The target is a core-binding (CB) domain-containing protein from Kiritimatiellales, possibly a single domain of it.

Target sequence: MAKEHVKRKMSGKEQVFWGKYAEKLAKYGVSGRNAEWHVRRAQEFVYGLDGLKLNAVSSAYLDSYLDVLGRTPGFKVWQLRQVIYALRILFLEMTELDWPAAYDWKKGSGRLIRHFGIQLPWQAVF

Starting binder sequence: LAAFGAYGPDLSPAERRRMRRQRREMVEYLRRRKGATPEAVEDFEQMLFTPEPEELLAAYRYFRSKQQ

Modelled complex:
Amino acid sequence: MAKEHVKRKMSGKEQVFWGKYAEKLAKYGVSGRNAEWHVRRAQEFVYGLDGLKLNAVSSAYLDSYLDVLGRTPGFKVWQLRQVIYALRILFLEMTELDWPAAYDWKKGSGRLIRHFGIQLPWQAVF
Amino acid sequence: LAAFGAYGPDLSPAERRRMRRQRREMVEYLRRRKGATPEAVEDFEQMLFTPEPEELLAAYRYFRSKQQ
């Protein structure tokens, strides 16, 4: 079946890492295509670190990353929430860092408009 | 009540069932509309996983208020 994230293009260590991440997603009730998107969002972050190790990432680096995404034309509010959900699980479950437990993950969501049903395109759909 | 509250282990089974039904109804409505592309339907479905339970309920109430 598919799914797929393309594990065959990755090294053995990468395959183990992302397989473990996917197992952690299931703990949070994230499965199917939603899980595929969470993996994609987490991979975009990890592979964008350009040599910086995940366990060396500061909360300031994460703040900057989210700020850049929030100012990116065409990047929607719900997509930023999806990134925040994926990164919270990544940092809490896949790192040894202490700061993720104290990080205000809701702050990123709260800076964005919280009226999902009013602000999101679903109103135009109905 | 962080992002994990939207679909994490803190949701009761009843809440999970309710939210699945709400999402399914809204997605099926969009899928049946003329002009809905598979990409638009997928984006909408993924978007509906991001609200917290209260936000999803508000979206669902709006959806129902627009049904004929």
């Amino acid at each position: 079946m598919a799914k797929e994230h393309v594990k065959r293009k990755m090294s053995g260590k990468e395959q183990v890492f992302w397989g473990k991440y996917a197992e952690k997603l299931a703990k949070y009730g994230v499965s199917g295509r939603n899980a595929e998107w969470h993996v994609r969002r987490a991979q975009e972050f990890v592979y964008g670190l350009d040599g910086l190790k995940l366990n060396a990432v500061s909360s300031a680096y994460l703040d900057s990353y989210l700020d850049v995404l929030g100012r990116t034309p065409g990047f929607k509010v719900w997509q930023l929430r999806q990134v925040i959900y994926a990164l919270r699980i990544l940092f809490l479950e896949m790192t040894e860092l202490d700061w993720p437990a104290a990080y205000d993950w809701k702050k990123g969501s709260g800076r964005l408009i919280r009226h999902f049903g009013i602000q999101l395109p679903w109103q135009a759909v109905f | 009540l962080a992002a994990f509250g939207a679909y994490g282990p803190d949701l009761s089974p009843a809440e999970r069932r309710r939210m699945r039904r709400q999402r399914r109804e809204m997605v099926e409505y969009l899928r049946r509309r003329k002009g809905a592309t598979p990409e638009a339907v997928e984006d909408f479905e993924q978007m509906l996983f991001t609200p917290e339970p209260e936000e999803l309920l508000a979206a669902y109430r709006y959806f129902r208020s627009k049904q004929q």

Every structure and effect described here comes from computer prediction, not from measurement.

## Phe63Met

Phe63Met versus the parent sequence, here the starting binder: the predicted advantage goes to the parent. Phe63, in the binder's third helix, rests against target Phe126, while the methionine variant cannot be placed reliably on the target. A flexible chain may be a poor substitute for a flat ring against this aromatic partner.

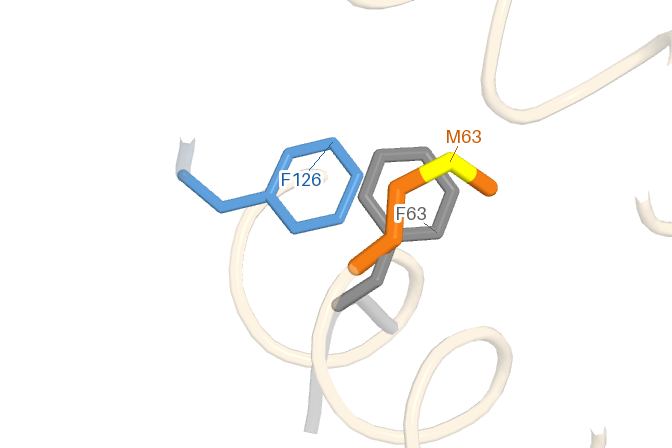
Phe63Met beside target Phe126, with the old side chain gray, the new one orange and target residues blue. The close-ups each come from a single predicted structure, whose polar contacts are dashed; the text goes by what most predictions agree on, which may be fewer bonds.

## Pro9Glu

In a word, the prediction for Pro9Glu is worse. Pro9, in the binder's opening loop, lies against target Tyr28, and the glutamate finds no lasting partner. In this sequence, the mutation appears to give up a nonpolar contact for nothing in return.

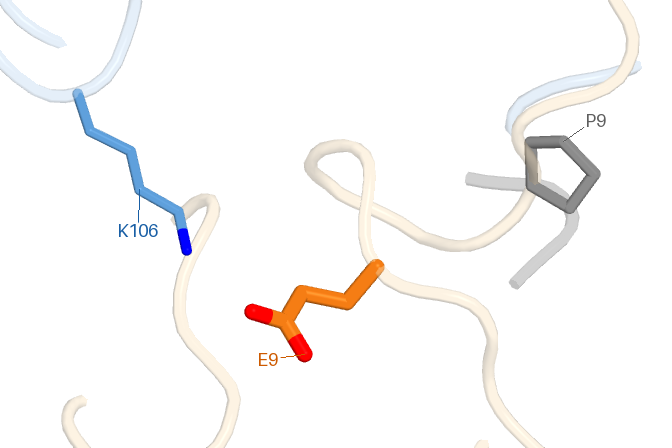
Pro9Glu with target Lys106, the old binder superimposed on the new pose.

## Arg33Lys

With Arg33Lys, binding is expected to decrease relative to the parent sequence. Arg33, in the loop after the binder's first helix, both leans on target Val125 and hydrogen-bonds to its backbone. Lysine keeps the bond but loses the packing, which suggests that arginine's broad, flat end matters beyond its charge.

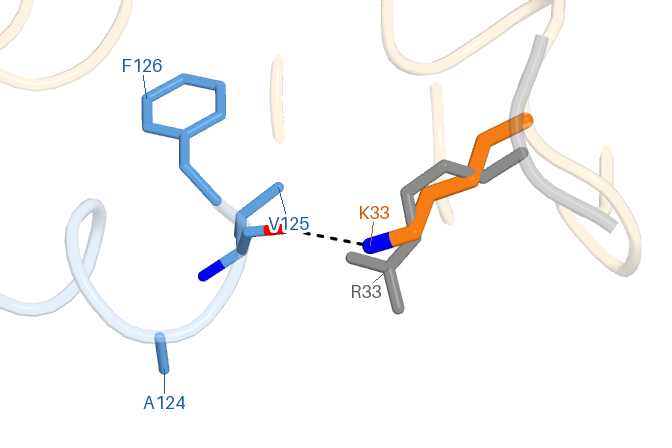
Arg33Lys near target Ala124, Val125 and Phe126.

## Met47Trp

Met47Trp loosens the binder's modelled hold on the target. Met47, in the binder's second helix, nestles against target Trp78, Pro121 and Trp122. Tryptophan reaches the same residues, but binder Tyr7 loses its hydrogen bond to target His38. The larger ring may shift the binder enough to disturb that distant bond.

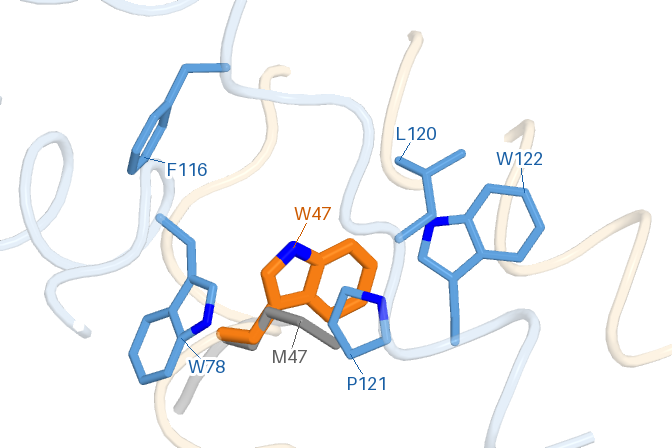
Met47Trp among target Trp78, Phe116, Leu120, Pro121 and Trp122.

## Ala59Val

Ala59Val is predicted to weaken binding. Ala59, in the binder's third helix, sits against target Trp122, and with valine the binding mode becomes uncertain. There may be little room for a branched side chain here, and valine also suits helices less well than alanine does.

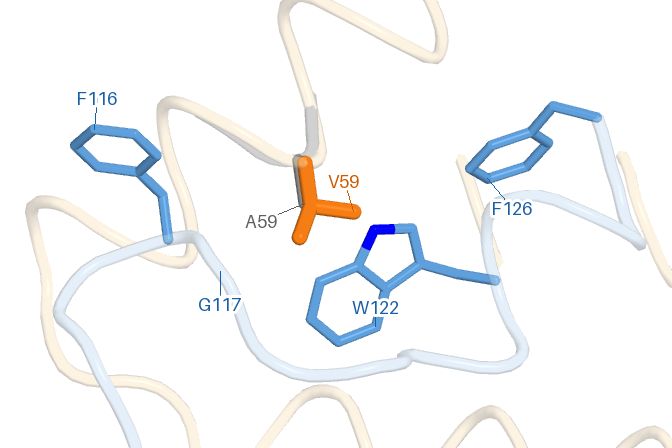
Ala59Val near target Phe116, Gly117, Trp122 and Phe126.

## Glu52Tyr

Glu52Tyr versus the parent sequence: a large predicted advantage to the parent. Glu52, in the loop between the binder's second and third helices, only grazes target Arg81 and Lys106, yet the tyrosine variant has no dependable placement. A negative charge probably suits these positive neighbours better than a bulky neutral ring.

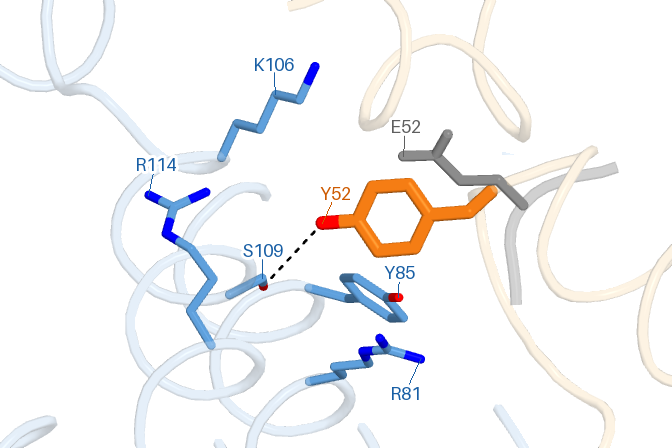
Glu52Tyr near target Arg81, Tyr85, Lys106, Ser109 and Arg114.

## Ala3Leu

The computed verdict on Ala3Leu is much worse. Ala3, in the binder's opening loop, makes only glancing contact with target Tyr85, and the leucine variant's position on the target is unclear. Crowding is possible, but so light a contact does not explain so large an effect.

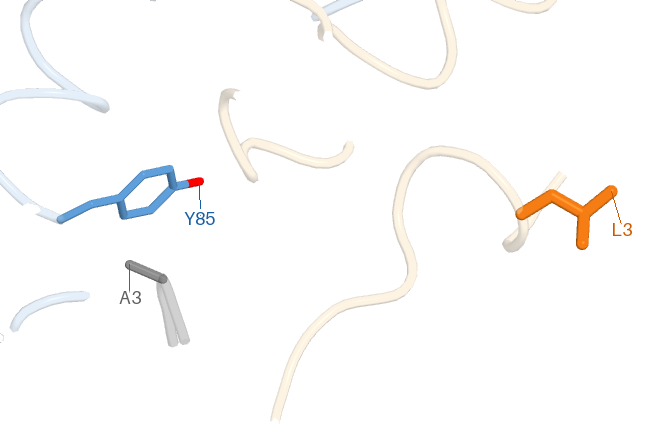
Ala3Leu with target Tyr85, the variant superimposed on the earlier design's pose.

## Tyr7Glu

Once Tyr7Glu is introduced, expected binding falls far below that of the parent sequence. Tyr7, in the binder's opening loop, fits against target Val30, His38 and Tyr85 and hydrogen-bonds to His38. Glutamate yields no trustworthy arrangement of the complex, probably because it removes an anchoring ring and brings charge into a largely nonpolar site.

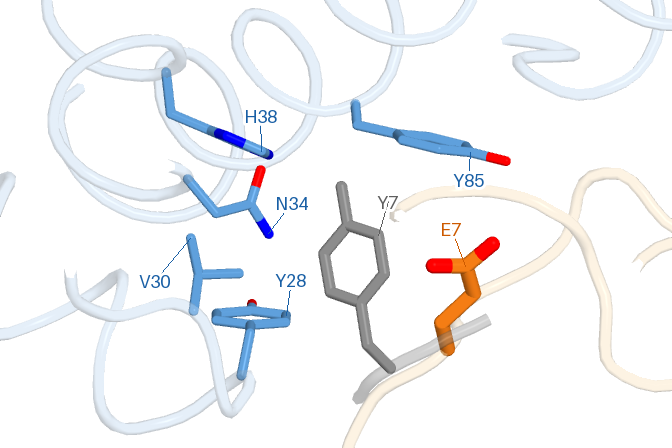
Tyr7Glu near target Tyr28, Val30, Asn34, His38 and Tyr85, the variant superimposed on the earlier design's pose.

## Pro51Leu

With Pro51Leu, the binder's predicted hold tightens greatly. Pro51, just after the binder's second helix, touches target Phe116, whereas leucine lies against Trp122. Elsewhere, binder Glu55 gains contact with target Ile113, and binder Pro9 leaves target Tyr28. Leucine's longer nonpolar chain plausibly covers the tryptophan ring well, and removing proline may let the loop settle. This variant becomes the parent sequence.

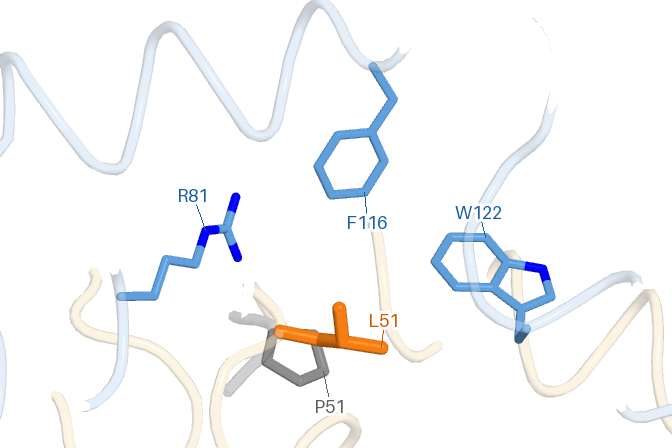
Pro51Leu near target Arg81, Phe116 and Trp122.

## Thr50Phe

The calculations predict that Thr50Phe sharply weakens binding. Thr50, at the end of the binder's second helix, contacts target Trp78, Arg81, Gln82 and Tyr85, and its backbone hydrogen-bonds to Arg81 and Tyr85. Phenylalanine keeps those neighbours but loses the bond to Tyr85. Binder Glu55 also leaves target Ile113, while binder Gln46 gains a hydrogen bond to target Asn34. The ring seems too large to let the backbone sit as before.

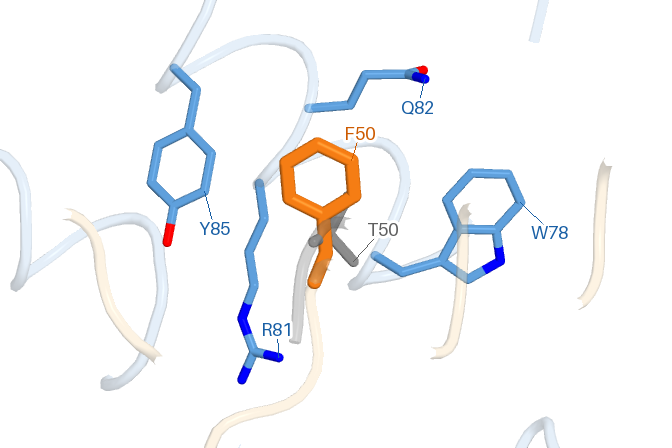
Thr50Phe among target Trp78, Arg81, Gln82 and Tyr85.

## Phe44Ile

Phe44Ile versus the parent sequence: the parent has the predicted advantage. Phe44, in the binder's second helix, spans target Trp122, Val125 and Phe126, but isoleucine reaches only Val125. Binder Met47 and Thr50 lose touch with target Pro121 and Trp78, respectively. New contacts, from binder Leu30 to target Phe126 and binder Gln46 to target Asn34, apparently cannot make up for the missing ring.

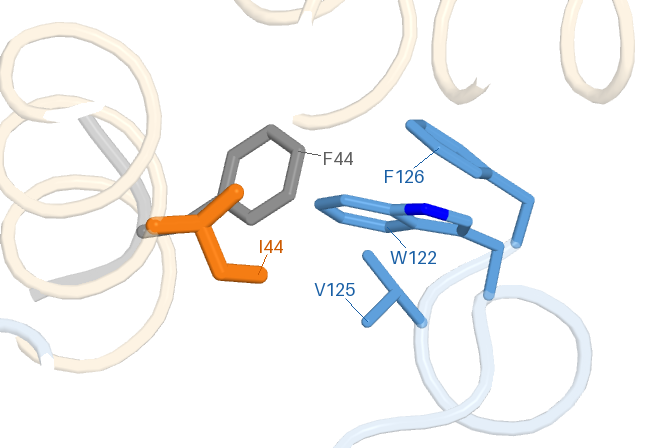
Phe44Ile beside target Trp122, Val125 and Phe126.

## Lys66Gln

Summed up in a word, the prediction for Lys66Gln is neutral. Lys66, late in the binder's third helix, lies along target Phe126, which glutamine merely brushes. Binder Glu55 also loses contact with target Ile113. Neither contact seems to contribute much, and the parent sequence is kept.

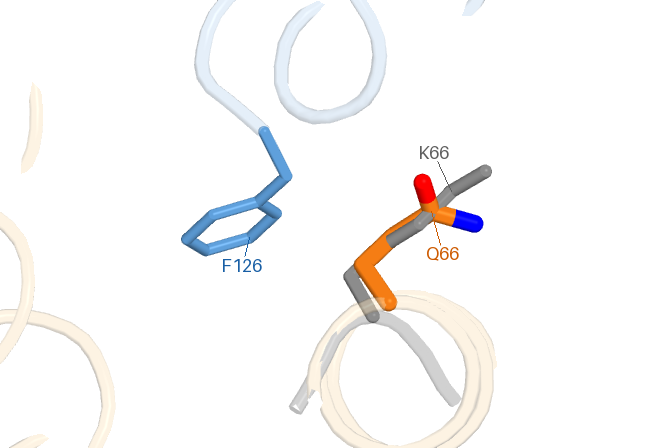
Lys66Gln beside target Phe126.

## Lys66Glu

For the Lys66Glu variant, binding is expected to stay about level with the parent sequence. Glutamate gives up lysine's contact with target Phe126, and binder Glu55 again leaves target Ile113. Positive, neutral and negative side chains fare alike, suggesting that this position is peripheral. Lys66 stays.

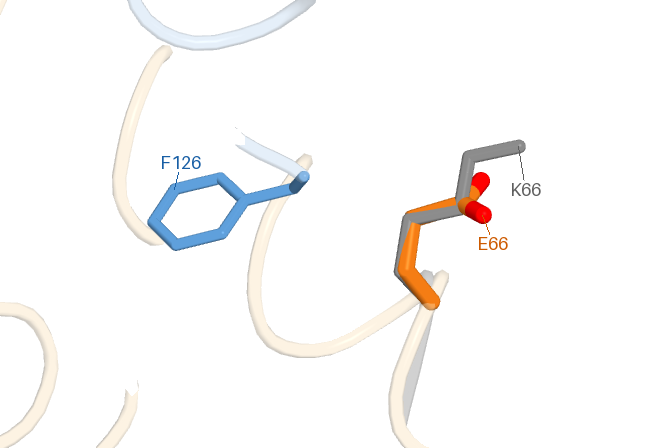
Lys66Glu beside target Phe126.

## Asp43Lys

Under Asp43Lys, the modelled grip on the target loosens. Asp43, in the binder's second helix, sits against target Trp78, whereas lysine hardly reaches it. The lost contact may be responsible, or the reversed charge may be unwelcome on this arginine- and lysine-rich target.

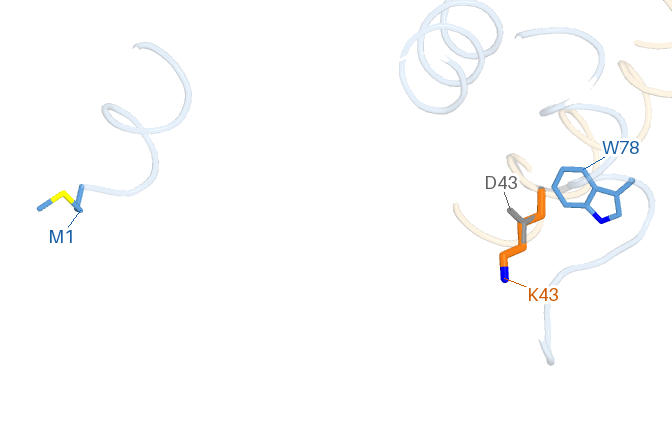
Asp43Lys near target Met1 and Trp78.

## Pro9Glu on the Leu51 background

Pro9Glu, now made alongside Leu51, is predicted to strengthen binding. In this parent sequence, binder Pro9 has no stable target contact. Glutamate forms a salt bridge with target Arg88, and binder Ala6 gains contact with target Tyr85.

The same mutation was unfavourable in the starting binder, where it cost the Tyr28 contact and formed no bridge. Leu51 may reposition the binder enough to change that trade, so a rejected mutation can deserve another test in a new background. The variant with Leu51 and Glu9 becomes the parent sequence.

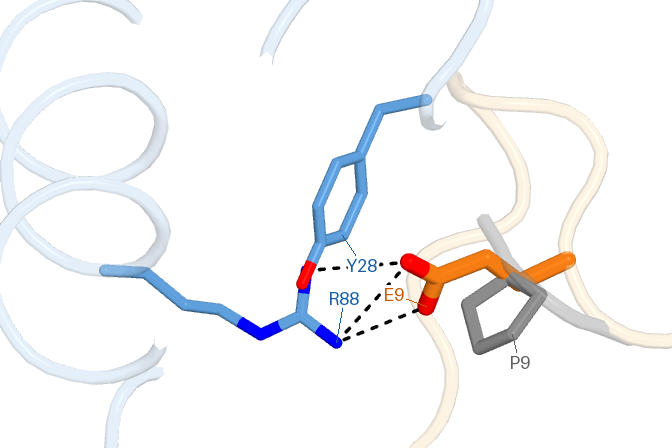
Pro9Glu near target Tyr28 and Arg88.

## Leu51Phe

Leu51Phe versus the parent sequence: the prediction favours the parent. Both side chains at this binder loop position rest on target Trp122, so the contacts do not explain the difference. Given the results for proline, leucine and phenylalanine, fit may matter more than sheer nonpolar size.

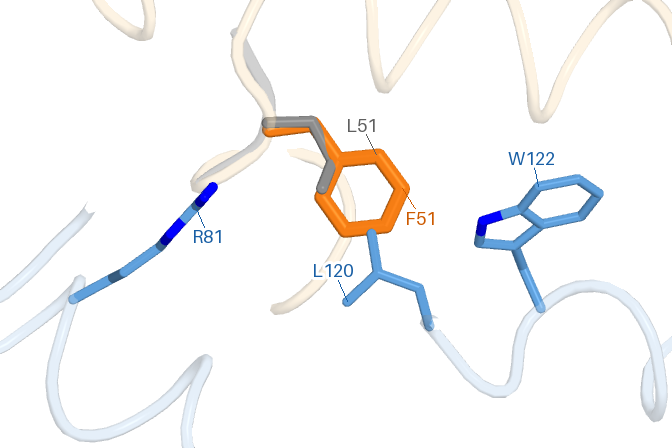
Leu51Phe near target Arg81, Leu120 and Trp122.

## Glu55Gln

In short, Glu55Gln is computed to be far worse. Glu55, in the binder's third helix, forms a salt bridge with target Arg81, while glutamine only skims Arg81 and Trp122. The backbone of binder Ala3 also loses a hydrogen bond to target Lys106. Since glutamine has nearly the same shape as glutamate, the charge is probably what counts.

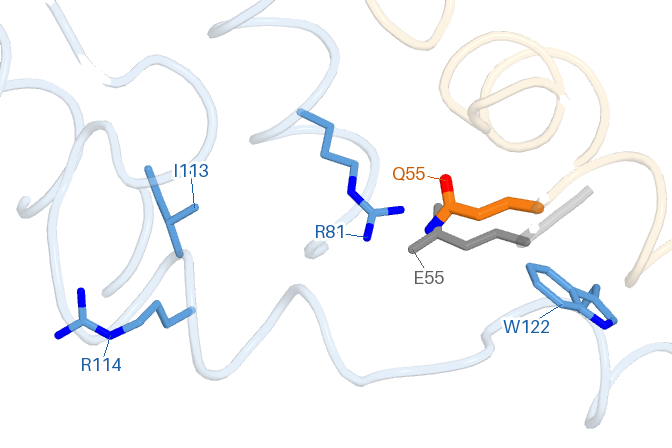
Glu55Gln near target Arg81, Ile113, Arg114 and Trp122.

## Glu9Val

With Glu9Val in place, binding is expected to drop below that of the parent sequence. Valine cannot keep the binder loop's salt bridge to target Arg88 and finds no other consistent contact. The bond from binder Ala3's backbone to target Lys106 is lost too. This supports the idea that glutamate helps here when it pairs with Arg88.

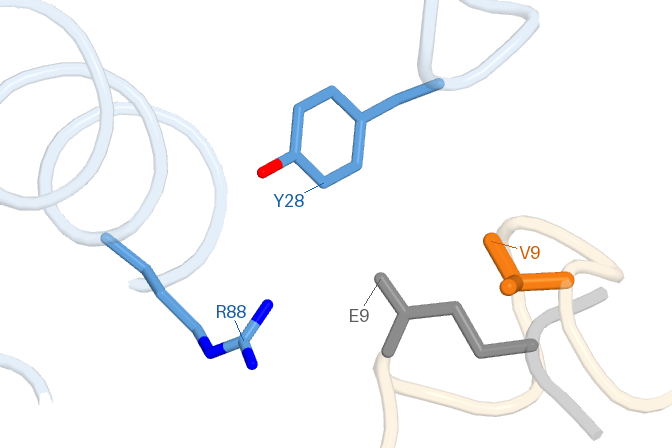
Glu9Val near target Tyr28 and Arg88.

## What the target wants

The best design overall carries Pro51Leu and Pro9Glu. It is predicted to bind far better than the starting binder, and its interface is modelled with confidence.

Final binder sequence: LAAFGAYGEDLSPAERRRMRRQRREMVEYLRRRKGATPEAVEDFEQMLFTLEPEELLAAYRYFRSKQQ

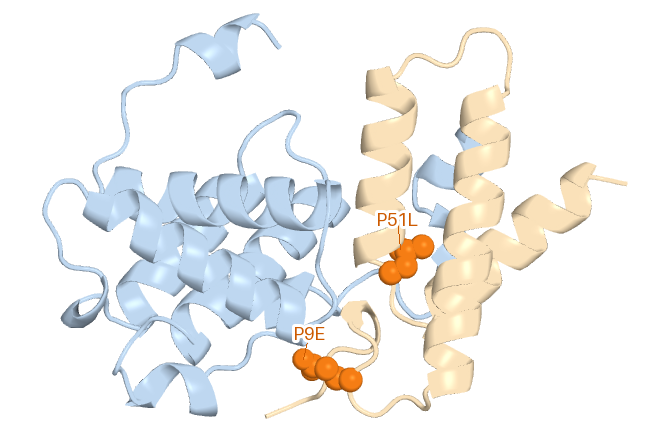
The whole final complex, with the target pale blue, the binder pale orange and side chains that differ from the start as orange spheres.

The predictions favour well-fitted nonpolar side chains over target Trp122, Val125 and Phe126: aromatic rings at binder positions 44 and 63, methionine at 47, leucine at 51 and a small alanine at 59. Binder Arg33 adds packing and a hydrogen bond at target Val125. Around target Tyr85, they favour binder Tyr7, which also bonds to target His38, and a compact Thr50 whose backbone bonds to target Arg81 and Tyr85.

They also favour acidic binder residues facing the target's positive charges: Glu55 for Arg81, Glu52 for Lys106 and, with Leu51 present, Glu9 for Arg88. At binder position 43, beside target Trp78, aspartate is preferred to lysine, while position 66 tolerates either charge.

The changes to avoid, by these predictions, are added bulk at binder positions 3, 47, 50 and 59, anything as large as phenylalanine at 51, loss of the rings at 7, 44 and 63, and removal of the paired negative charges.